Editing a nanobody against a Streptomyces anti-sigma factor

The target is an anti-sigma factor from an unclassified Streptomyces, possibly a single domain of it.

Target sequence: MDVLGGLTAAPPKTVIHVEDVEPHEVAPGILRRKLPVTAYARGWLIGFAAGTEWPETDEHPTEERYFVISGEVIDGGERHGPESHVVFAPGSEHRPRTETGARMPGISMLSA

Starting nanobody, numbered sequentially rather than by an antibody scheme: QVQLVESGGGVVQAGGSLRLSCAASGSLDGVEVMAWYRQAPGNVRRLVAAILTENGVINYEDSVRGRFTISRDNAENTVSLQMNSLKPEDTAIYYCNVAEIDDYKTSVKLSWGQGTQVTVSS

Backbone model:
């Protein structure tokens, strides 16, 4: 039987600088950075190179949100430029793409 | 695909103890949070306790802190909830939950057990 060691209470605050997070390539030209996870939500940052599209339809079993900080995301036939805040209800889906490139942090809830 | 089976629920007097167990089967690759939730009649399902698998960080709902202990056994793929000093307000259906995070997606995949009833009588 393995016994869990090193259990710690959740800290009241976690800070990271996104450039210290190593990106993971989701598909050619699309990078994801994993931002902090809590019991309630996970964070992420997606960088799209120009002319890229998410590799398949992305389904949202829980609420998801993103904020566009640069570039433009084409999502559901609509263009979302900088300072757009986009909210997806549970049960939604999308397949975002970009002509310009885009950089967008987001959050996915861990509870429906 | 993770499947979860809870056990250990029952009826207990206030001040008593119960230990819930959740057996997980299937691939646990990508599971980043293991949790217990509970749902009282007429209420939404709410988090009770969680373990983050990457760093072992534990969260507890304030009303259970100091009374409940979440733990896991990696060798048997089991997450447990030791519940001490039980109160009538702890009466609920308790659900085991895992959240899987795919490196190639932003969304999460949730798996739930069927639930186990805990009833605390005064």
């Amino acid at each position: 039987m393995d016994v869990l060691g090193g259990l710690t209470a959740a800290p009241p605050k976690t800070v990271i600088h996104v450039e210290d997070v190593e990106p993971h390539e989701v598909a050619p030209g699309i990078l994801r950075r994993k931002l902090p996870v809590t019991a309630y939500a996970r964070g992420w940052l997606i960088g799209f190179a120009a002319g890229t599209e998410w590799p398949e339809t992305d389904e949202h079993p829980t609420e998801e949100r993103y904020f566009v900080i640069s570039g433009e995301v084409i999502d559901g036939g609509e263009r979302h430029g900088p300072e757009s805040h986009v909210v997806f209800a549970p049960g939604s889906e999308h397949r975002p793409r970009t002509e310009t490139g885009a950089r967008m942090p987001g959050i996915s809830m861990l509870s429906a | 695909q993770v499947q979860l089976v809870e056990s250990g629920g029952g009826v207990v007097q206030a001040g008593g103890s119960l230990r819930l167990s959740c057996a997980a089967s299937g691939s646990l690759d990508g599971v980043e949070v293991m949790a217990w939730y509970r749902q009282a009649p007429g209420n939404v399902r709410r988090l009770v306790a969680a373990i983050l698998t990457e760093n072992g960080v534990i969260n507890y709902e304030d009303s259970v802190r100091g009374r409940f202990t979440i733990s896991r056994d990696n060798a048997e793929n089991t997450v447990s909830l030791q519940m001490n000093s039980l109160k009538p307000e702890d009466t609920a259906i308790y659900y085991c939950n895992v959240a899987e995070i795919d490196d190639y997606k932003t969304s999460v995949k949730l798996s739930w057990g069927q639930g186990t009833q805990v009833t605390v009588s005064s």

All structures and binding effects described here are computed predictions, not measurements.

1. What does p.Gly56Ser/p.Asp103Pro/p.Ser107Ile do to the starting binder? In CDR2, Gly56 pairs backbones with target Thr8. In CDR3, Asp103 forms a salt bridge with target Arg32, and Ser107 hydrogen-bonds to target Asp58. The mutant is far less likely to bind, by the model, and has no reliable placement. Proline and isoleucine cannot make those side-chain bonds, which may explain the loss. The start remains the working design.

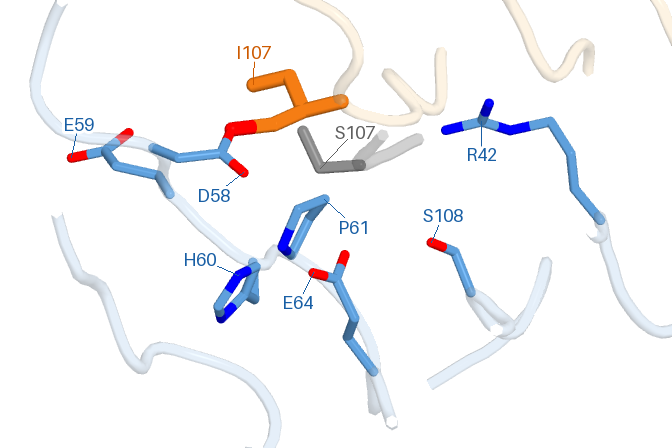
The binder's p.Ser107Ile near target Arg42, Asp58 and Glu64, with the old side chain gray, the new one orange and target residues blue. Throughout, dashed lines are the polar contacts of just the one model drawn; the text follows the consensus of the predictions, so the two can differ.

2. How does p.Asn55Asp/p.Tyr104Asn/p.Leu110Phe fare? Asn55 in CDR2 has no consistent partner. In CDR3, Tyr104 lies against target His24 and Val26, and Leu110 against target Thr62 and the target's own Leu110. The edits are predicted to weaken binding greatly, and no dependable complex emerges. Losing the tyrosine ring or enlarging the leucine could each be responsible.

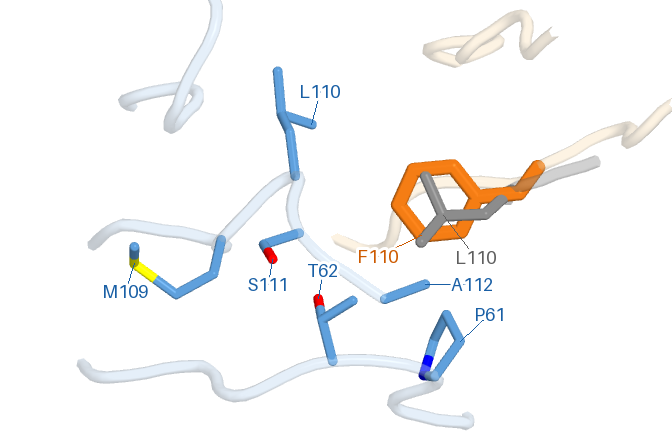
The binder's p.Leu110Phe beside target Pro61, Thr62 and Leu110.

3. What follows from p.Glu32Ser/p.Ile101Val/p.Asp103Lys? Glu32 in CDR1 pairs with target Lys34, Ile101 in CDR3 touches target Val37 and Arg42, and Asp103 pairs with target Arg32. This combination is predicted to impair binding. Both salt bridges disappear and the shorter Val101 misses target Val37, though Lys103 keeps a backbone bond to target Arg32. Replacing acids probably suits this positively charged patch poorly.

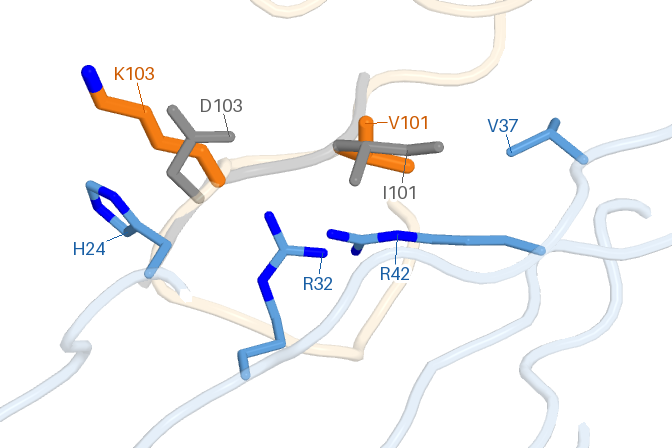
The binder's p.Asp103Lys and p.Ile101Val with target His24, Arg32, Val37 and Arg42.

4. What happens with p.Val33Ile/p.Glu54Leu/p.Leu110Tyr? The binder's Val33, in CDR1, and its Leu110 both touch target Leu110, while Glu54 in CDR2 forms a salt bridge with target Lys34. By the model, binding becomes much less likely, with no trustworthy pose. Leucine cannot replace the charge pair, and two larger side chains may crowd the target's leucine.

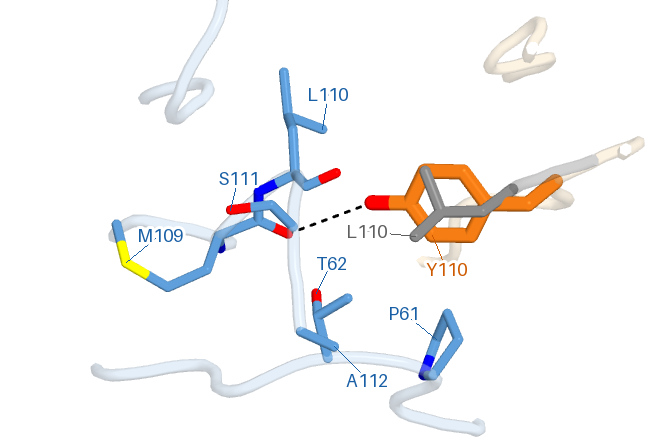
The binder's p.Leu110Tyr near target Thr62, Leu110 and Ser111.

5. And p.Val33Gly/p.Asp103Ser/p.Tyr104Phe? Val33 meets target Leu110, Asp103 pairs with target Arg32, and Tyr104 covers target His24 and Val26. Binding is predicted to weaken sharply, and the mutant cannot be placed with confidence. A hydrophobic side chain, a charge and a hydroxyl all go at once, so the cause stays open.

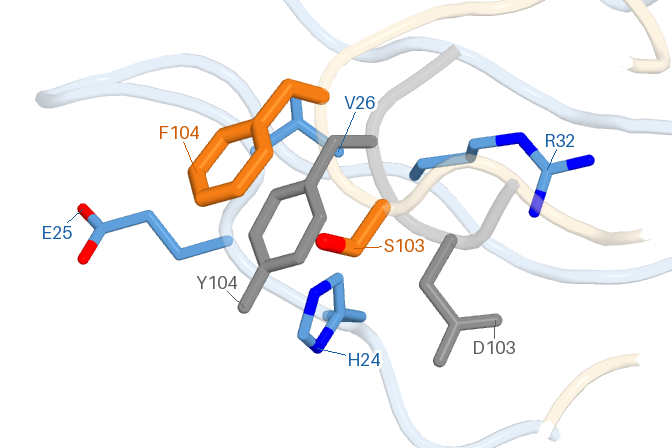
The binder's p.Tyr104Phe and p.Asp103Ser by target His24, Val26 and Arg32.

6. What is the effect of p.Ile58Phe/p.Ile101Leu? Ile58 in CDR2 touches target Leu7 and pairs backbones with target Thr8 and Ala10. Ile101 rests against target Val37 and Arg42. The pair is predicted to strengthen binding and becomes the working design. Phe58 keeps the backbone bonds and spreads over target Leu7, Thr8 and Ala9. Leu101 keeps its partners, while CDR3 gains backbone bonds to target Arg32 and Arg42. Broader coverage by the ring and a better seated CDR3 could both contribute.

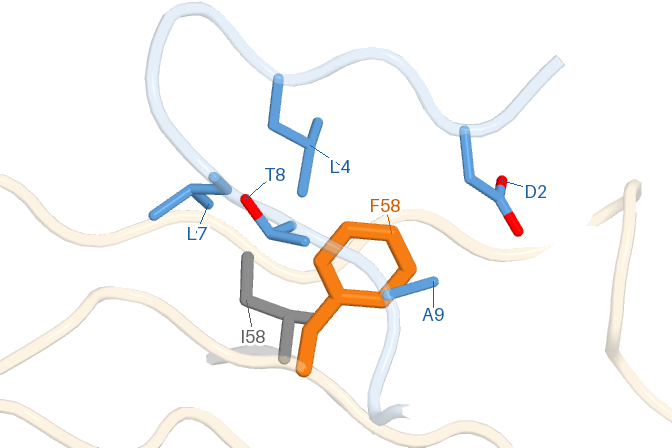
The binder's p.Ile58Phe along target Leu7, Thr8 and Ala9.

7. Where does p.Ala50Tyr/p.Phe58Val/p.Lys105Asp lead? Ala50 in CDR2 grazes target Ala39, Phe58 covers target Leu7 to Ala9, and Lys105 in CDR3 forms a salt bridge with target Glu56. The mutant is predicted to impair binding severely. Tyr50 reaches target Thr38 and Ala39, but Val58 retains only target Leu7 as a packing partner. Asp105 loses the salt bridge and sits near target Asp58, where repulsion is likely.

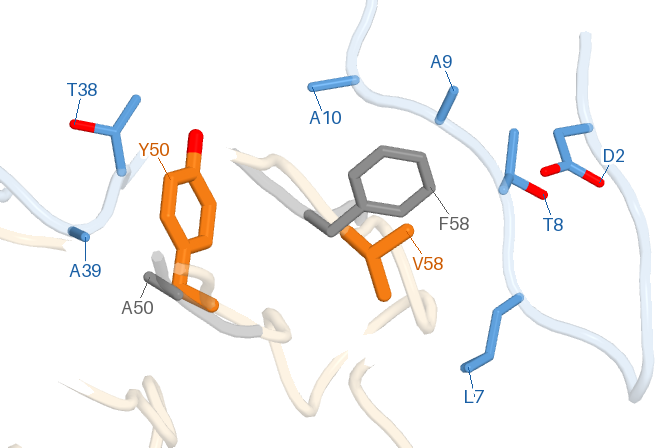
The binder's p.Phe58Val and p.Ala50Tyr with target Leu7, Ala9, Thr38 and Ala39.

8. How does the model judge p.Phe58Gln/p.Leu110Phe? Phe58 lies along target Leu7 to Ala9, and the binder's Leu110 meets target Thr62 and Leu110. It finds the mutant far less likely to bind. Phe110 adds target Pro61, but Gln58 loses packing against target Thr8 and Ala9. The binder's Gly56 backbone bond and Lys105 salt bridge also vanish, suggesting that both loops sit less well.

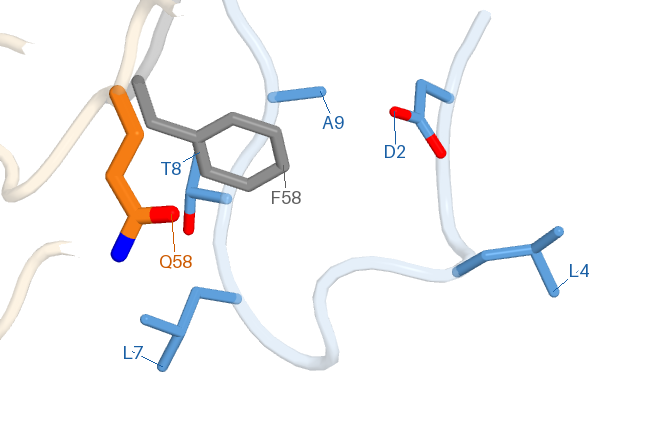
The binder's p.Phe58Gln near target Leu7, Thr8 and Ala9.

9. What comes of p.Phe58Ile/p.Tyr104Asn/p.Leu110Trp? Phe58 spans target Leu7 to Ala9, Tyr104 now touches target Val26, and the binder's Leu110 contacts target Thr62 and Leu110. The set is predicted to weaken binding greatly, leaving no credible pose. Isoleucine at 58 allowed a complex in the starting binder, so suspicion falls more on the small, polar Asn104 or the bulky Trp110.

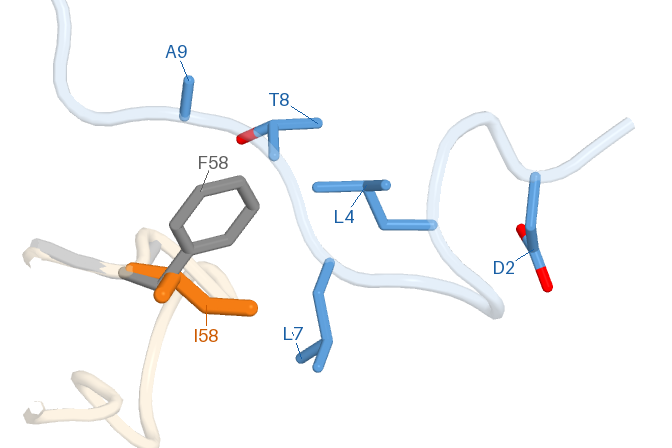
The binder's p.Phe58Ile beside target Leu7, Thr8 and Ala9.

10. What about p.Val33Thr/p.Asp102Tyr/p.Leu110Met? The binder's Val33 and Leu110 share target Leu110, and the backbone of Asp102 in CDR3 bonds to target Arg42. These edits are predicted to impair binding heavily, and the model finds no convincing arrangement. The hydrophobic contact may be sensitive to shape and polarity, although the tyrosine could equally be disturbing CDR3.

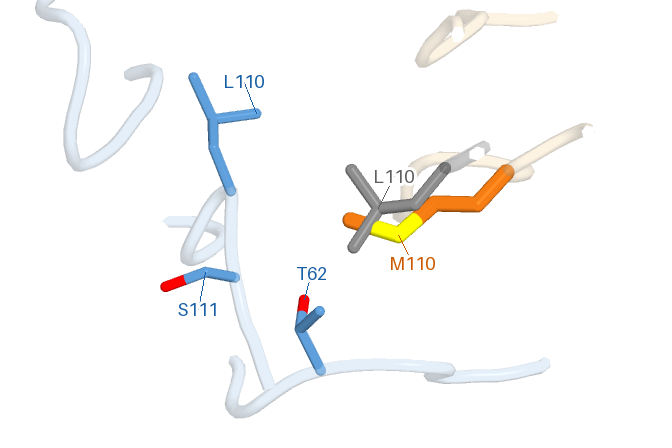
The binder's p.Leu110Met with target Thr62, Leu110 and Ser111.

11. How does p.Asn55Thr/p.Phe58Trp/p.Val108Leu compare? Asn55 brushes target Gly6, Phe58 covers target Leu7 to Ala9, and Val108 in CDR3 touches target Arg42, Thr62 and Leu110. The mutant is much less likely to bind, by the model. Thr55 has no stable partner, while Trp58 keeps the old contacts and adds a hydrogen bond to target Thr8. Leu108 trades target Thr62 for Pro61, and CDR3 loses contact with target Val26 and backbone bonds to target Arg42. The trouble may therefore lie in CDR3.

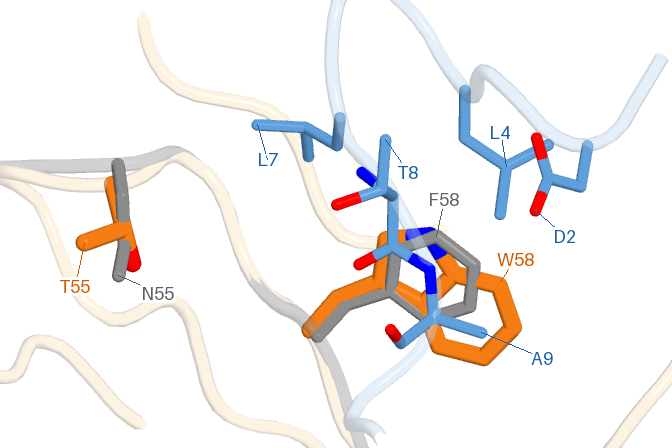
The binder's p.Phe58Trp and p.Asn55Thr near target Leu4, Leu7, Thr8 and Ala9.

12. What does p.Ile51Gln/p.Asp103Asn change? Ile51 in CDR2 only skims target Leu7, and Asp103 in this working design has just faint contact with target Val26, Arg32, Lys34 and Arg42. The edits are predicted to weaken binding. Yet Gln51 settles against target Leu7, and Asn103 makes backbone bonds to target His24 and Arg32. These contacts do not explain the decline, though losing a negative charge near basic residues might.

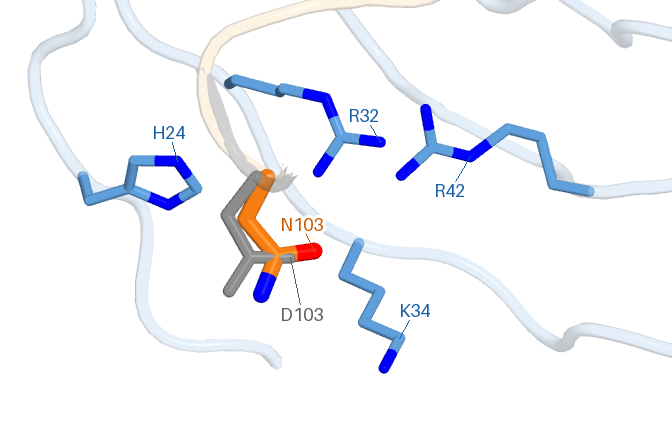
The binder's p.Asp103Asn among target His24, Arg32, Lys34 and Arg42.

13. What results from p.Tyr104Phe/p.Thr106Ile/p.Val108Ala? Tyr104 touches target Val26, and Val108 touches target Arg42, Thr62 and Leu110. Between them, Thr106 nestles against target Trp44, Ile46 and Trp54 while hydrogen-bonding to target Asp58 and Glu64. By the model, the mutant is far less likely to bind, and its position is unresolved. Isoleucine may be too large and nonpolar for the threonine's pocket, and alanine offers less packing surface than valine.

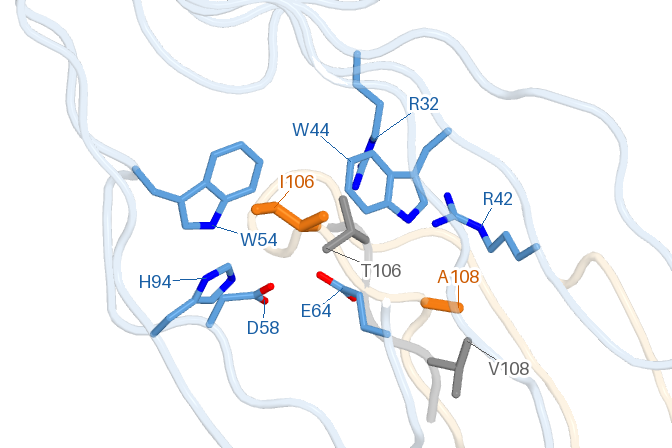
The binder's p.Thr106Ile and p.Val108Ala with target Arg42, Trp44, Trp54, Asp58 and Glu64.

14. How does p.Val31Ser/p.Leu52Ile/p.Val57Tyr turn out? Val31 in CDR1 has no regular partner. In CDR2, Leu52 touches target Thr38 and Val57 touches target Ala10. The mutant is predicted to improve binding and is carried forward. Ser31 stays free, Ile52 adds target Val37, and Tyr57 extends over target Thr8, Ala10 and Pro11. Aromatic rings often sit well against proline, and the wider CDR2 packing may outweigh the loss of the binder's Glu32 salt bridge and some Val108 contacts.

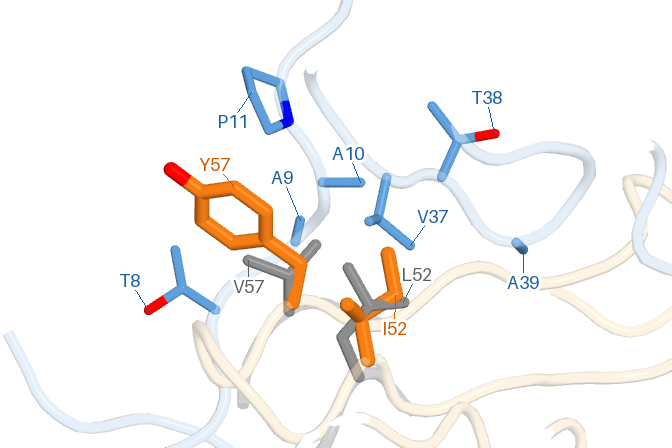
The binder's p.Val57Tyr and p.Leu52Ile by target Ala10, Pro11, Val37 and Thr38.

15. What happens under p.Val33Tyr/p.Leu101Gln/p.Asp103Glu? Val33 meets target Leu110, Leu101 lies against target Val37 and Arg42, and Asp103 again has a salt bridge with target Arg32. Binding is predicted to weaken greatly. Tyr33 gains target Ala39, but Gln101 merely grazes target Lys34, and Glu103 touches target His24 without the salt bridge. Several CDR3 backbone bonds to target Arg42 go too. The loop probably depends on a hydrophobe at 101, the shorter acid at 103, or both.

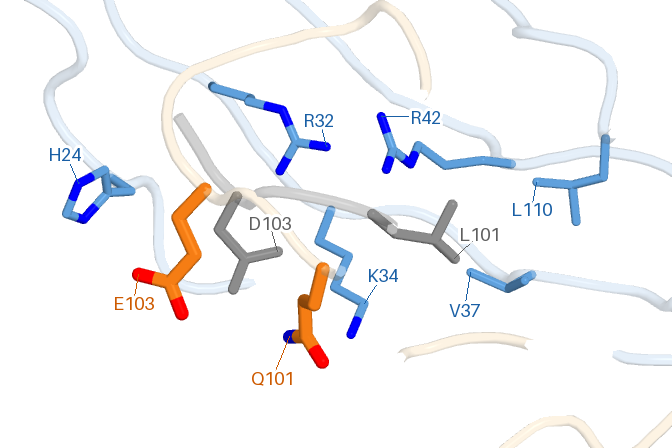
The binder's p.Asp103Glu and p.Leu101Gln near target His24, Arg32, Lys34, Val37 and Arg42.

16. What does p.Met34Leu/p.Asn55Asp/p.Ser107Asn bring? Neither Met34 in CDR1 nor Asn55 has a lasting target contact, while Ser107 hydrogen-bonds to target Asp58 and, through its backbone, to target Arg42. The mutant is more likely to bind, by the model, and becomes the working design. Leu34 remains out of contact and Asp55 just brushes target Val37. Asn107 keeps both bonds and reaches the backbone of target Glu59. That reach plausibly helps, as may renewed contact between Val108 and target Arg42, although Thr106 loses its bond to target Glu64.

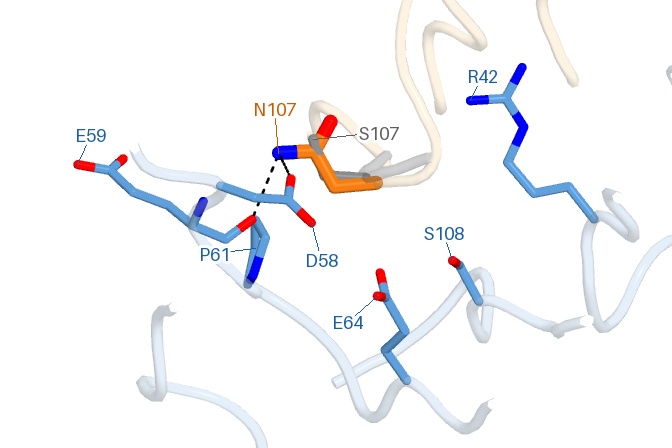
The binder's p.Ser107Asn with target Arg42, Asp58 and Glu59.

17. How does p.Tyr57Arg/p.Phe58Ile/p.Asn107Ser perform? Tyr57 rests on target Ala10 and Pro11, Phe58 on target Leu7 to Ala9, and Asn107 bonds to target Arg42, Asp58 and Glu59. The combination is predicted to impair binding severely. Arg57 bonds to the backbone of target Val37 but leaves Pro11, Ile58 covers only target Leu7, and Ser107 no longer reaches target Glu59. Giving up both rings probably costs useful packing, though the serine may share the blame.

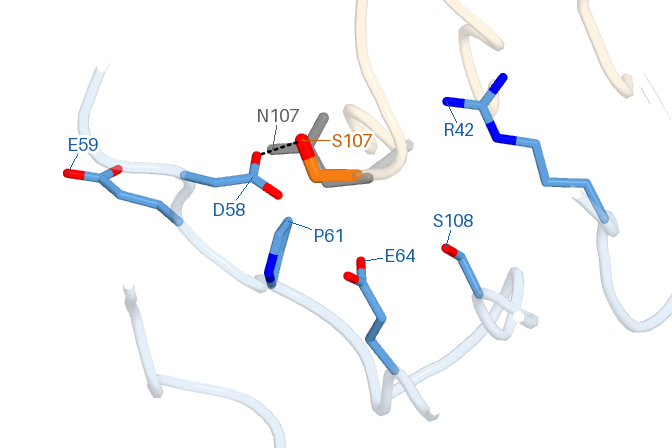
The binder's p.Asn107Ser beside target Arg42, Asp58 and Glu59.

18. What is the outcome of p.Tyr57Leu/p.Asp103Leu/p.Thr106Gln? Tyr57 touches target Ala10 and Pro11, Asp103 pairs with target Arg32, and Thr106 fits against target Trp44, Ile46 and Trp54. This mutant is less likely to bind, by the model. Leu57 keeps the tyrosine's partners. Leu103 lies against target His24, Arg32 and Lys34 but cannot form a salt bridge, and Gln106 loses target Ile46 and the backbone bond to target Ser108. The CDR3 edits seem the likelier cause.

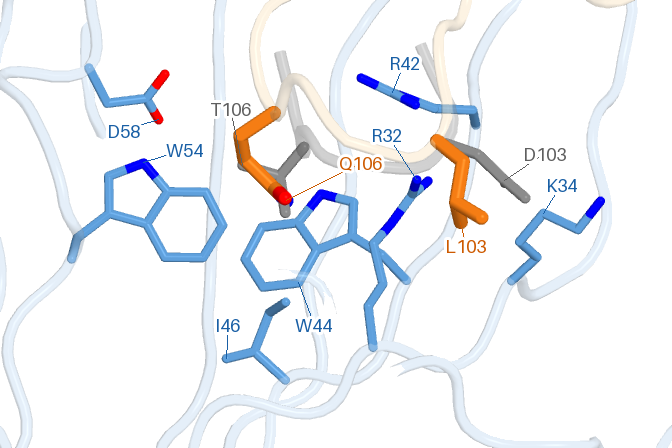
The binder's p.Thr106Gln and p.Asp103Leu with target Arg32, Trp44, Ile46 and Trp54.

19. What does p.Phe58Glu/p.Thr106Glu/p.Asn107Asp do? Phe58 covers target Leu7 to Ala9, Thr106 contacts target Trp44, Ile46 and Trp54, and Asn107 bonds to target Asp58 and Glu59. The edits are predicted to weaken binding greatly. The binder's Glu58 keeps its backbone bonds but no packing. Glu106 and Asp107 both approach target Asp58, and Asp107 also nears target Glu64, so charge repulsion probably compounds the loss.

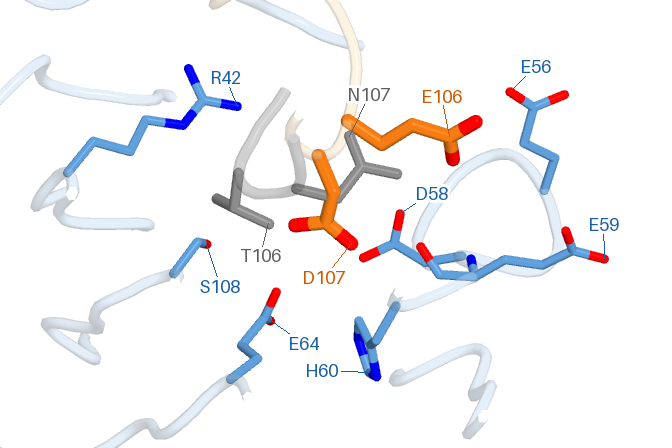
The binder's p.Thr106Glu and p.Asn107Asp, with the old binder laid onto the new pose, near target Arg42, Asp58 and Glu64.

The best design overall is mutant 16, which carries p.Val31Ser/p.Met34Leu/p.Leu52Ile/p.Asn55Asp/p.Val57Tyr/p.Ile58Phe/p.Ile101Leu/p.Ser107Asn. By the model, it is far more likely to bind than the start, and its interface is confidently predicted.

Final sequence: QVQLVESGGGVVQAGGSLRLSCAASGSLDGSEVLAWYRQAPGNVRRLVAAIITEDGYFNYEDSVRGRFTISRDNAENTVSLQMNSLKPEDTAIYYCNVAELDDYKTNVKLSWGQGTQVTVSS

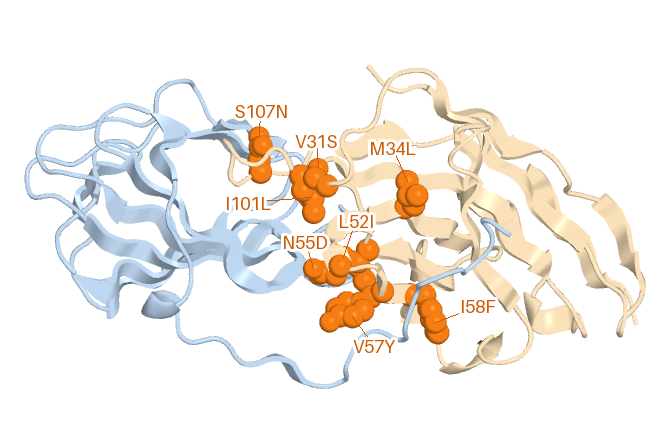
The whole final complex, with the target pale blue, the binder pale orange and side chains that differ from the start as orange spheres.

The predictions favor a binder whose CDR2 pairs backbones with target Thr8 and Ala10 and covers the stretch from Leu7 to Pro11, here with Tyr57 and Phe58. They also favor medium-sized hydrophobes, Ile52 and Leu101, against target Val37, and Val33, Val108 and Leu110 around the target's Leu110.

In CDR3, the preferred pattern is Asp103 facing target Arg32, Tyr104 over target His24 and Val26, and Lys105 paired with target Glu56. Next come a small Thr106 in the pocket of target Trp44, Ile46 and Trp54, and a neutral hydrogen-bonding Asn107 by target Asp58 and Glu59. The loop's backbone bonds to target Arg42 are worth preserving, as is the pairing of the binder's Glu54 with target Lys34.

The predictions disfavor acids at binder positions 105 to 107, smaller or polar side chains at 58, aromatic bulk at 110 and each replacement tried for Asp103. Since every mutant combines several edits, these preferences remain inferences rather than isolated effects.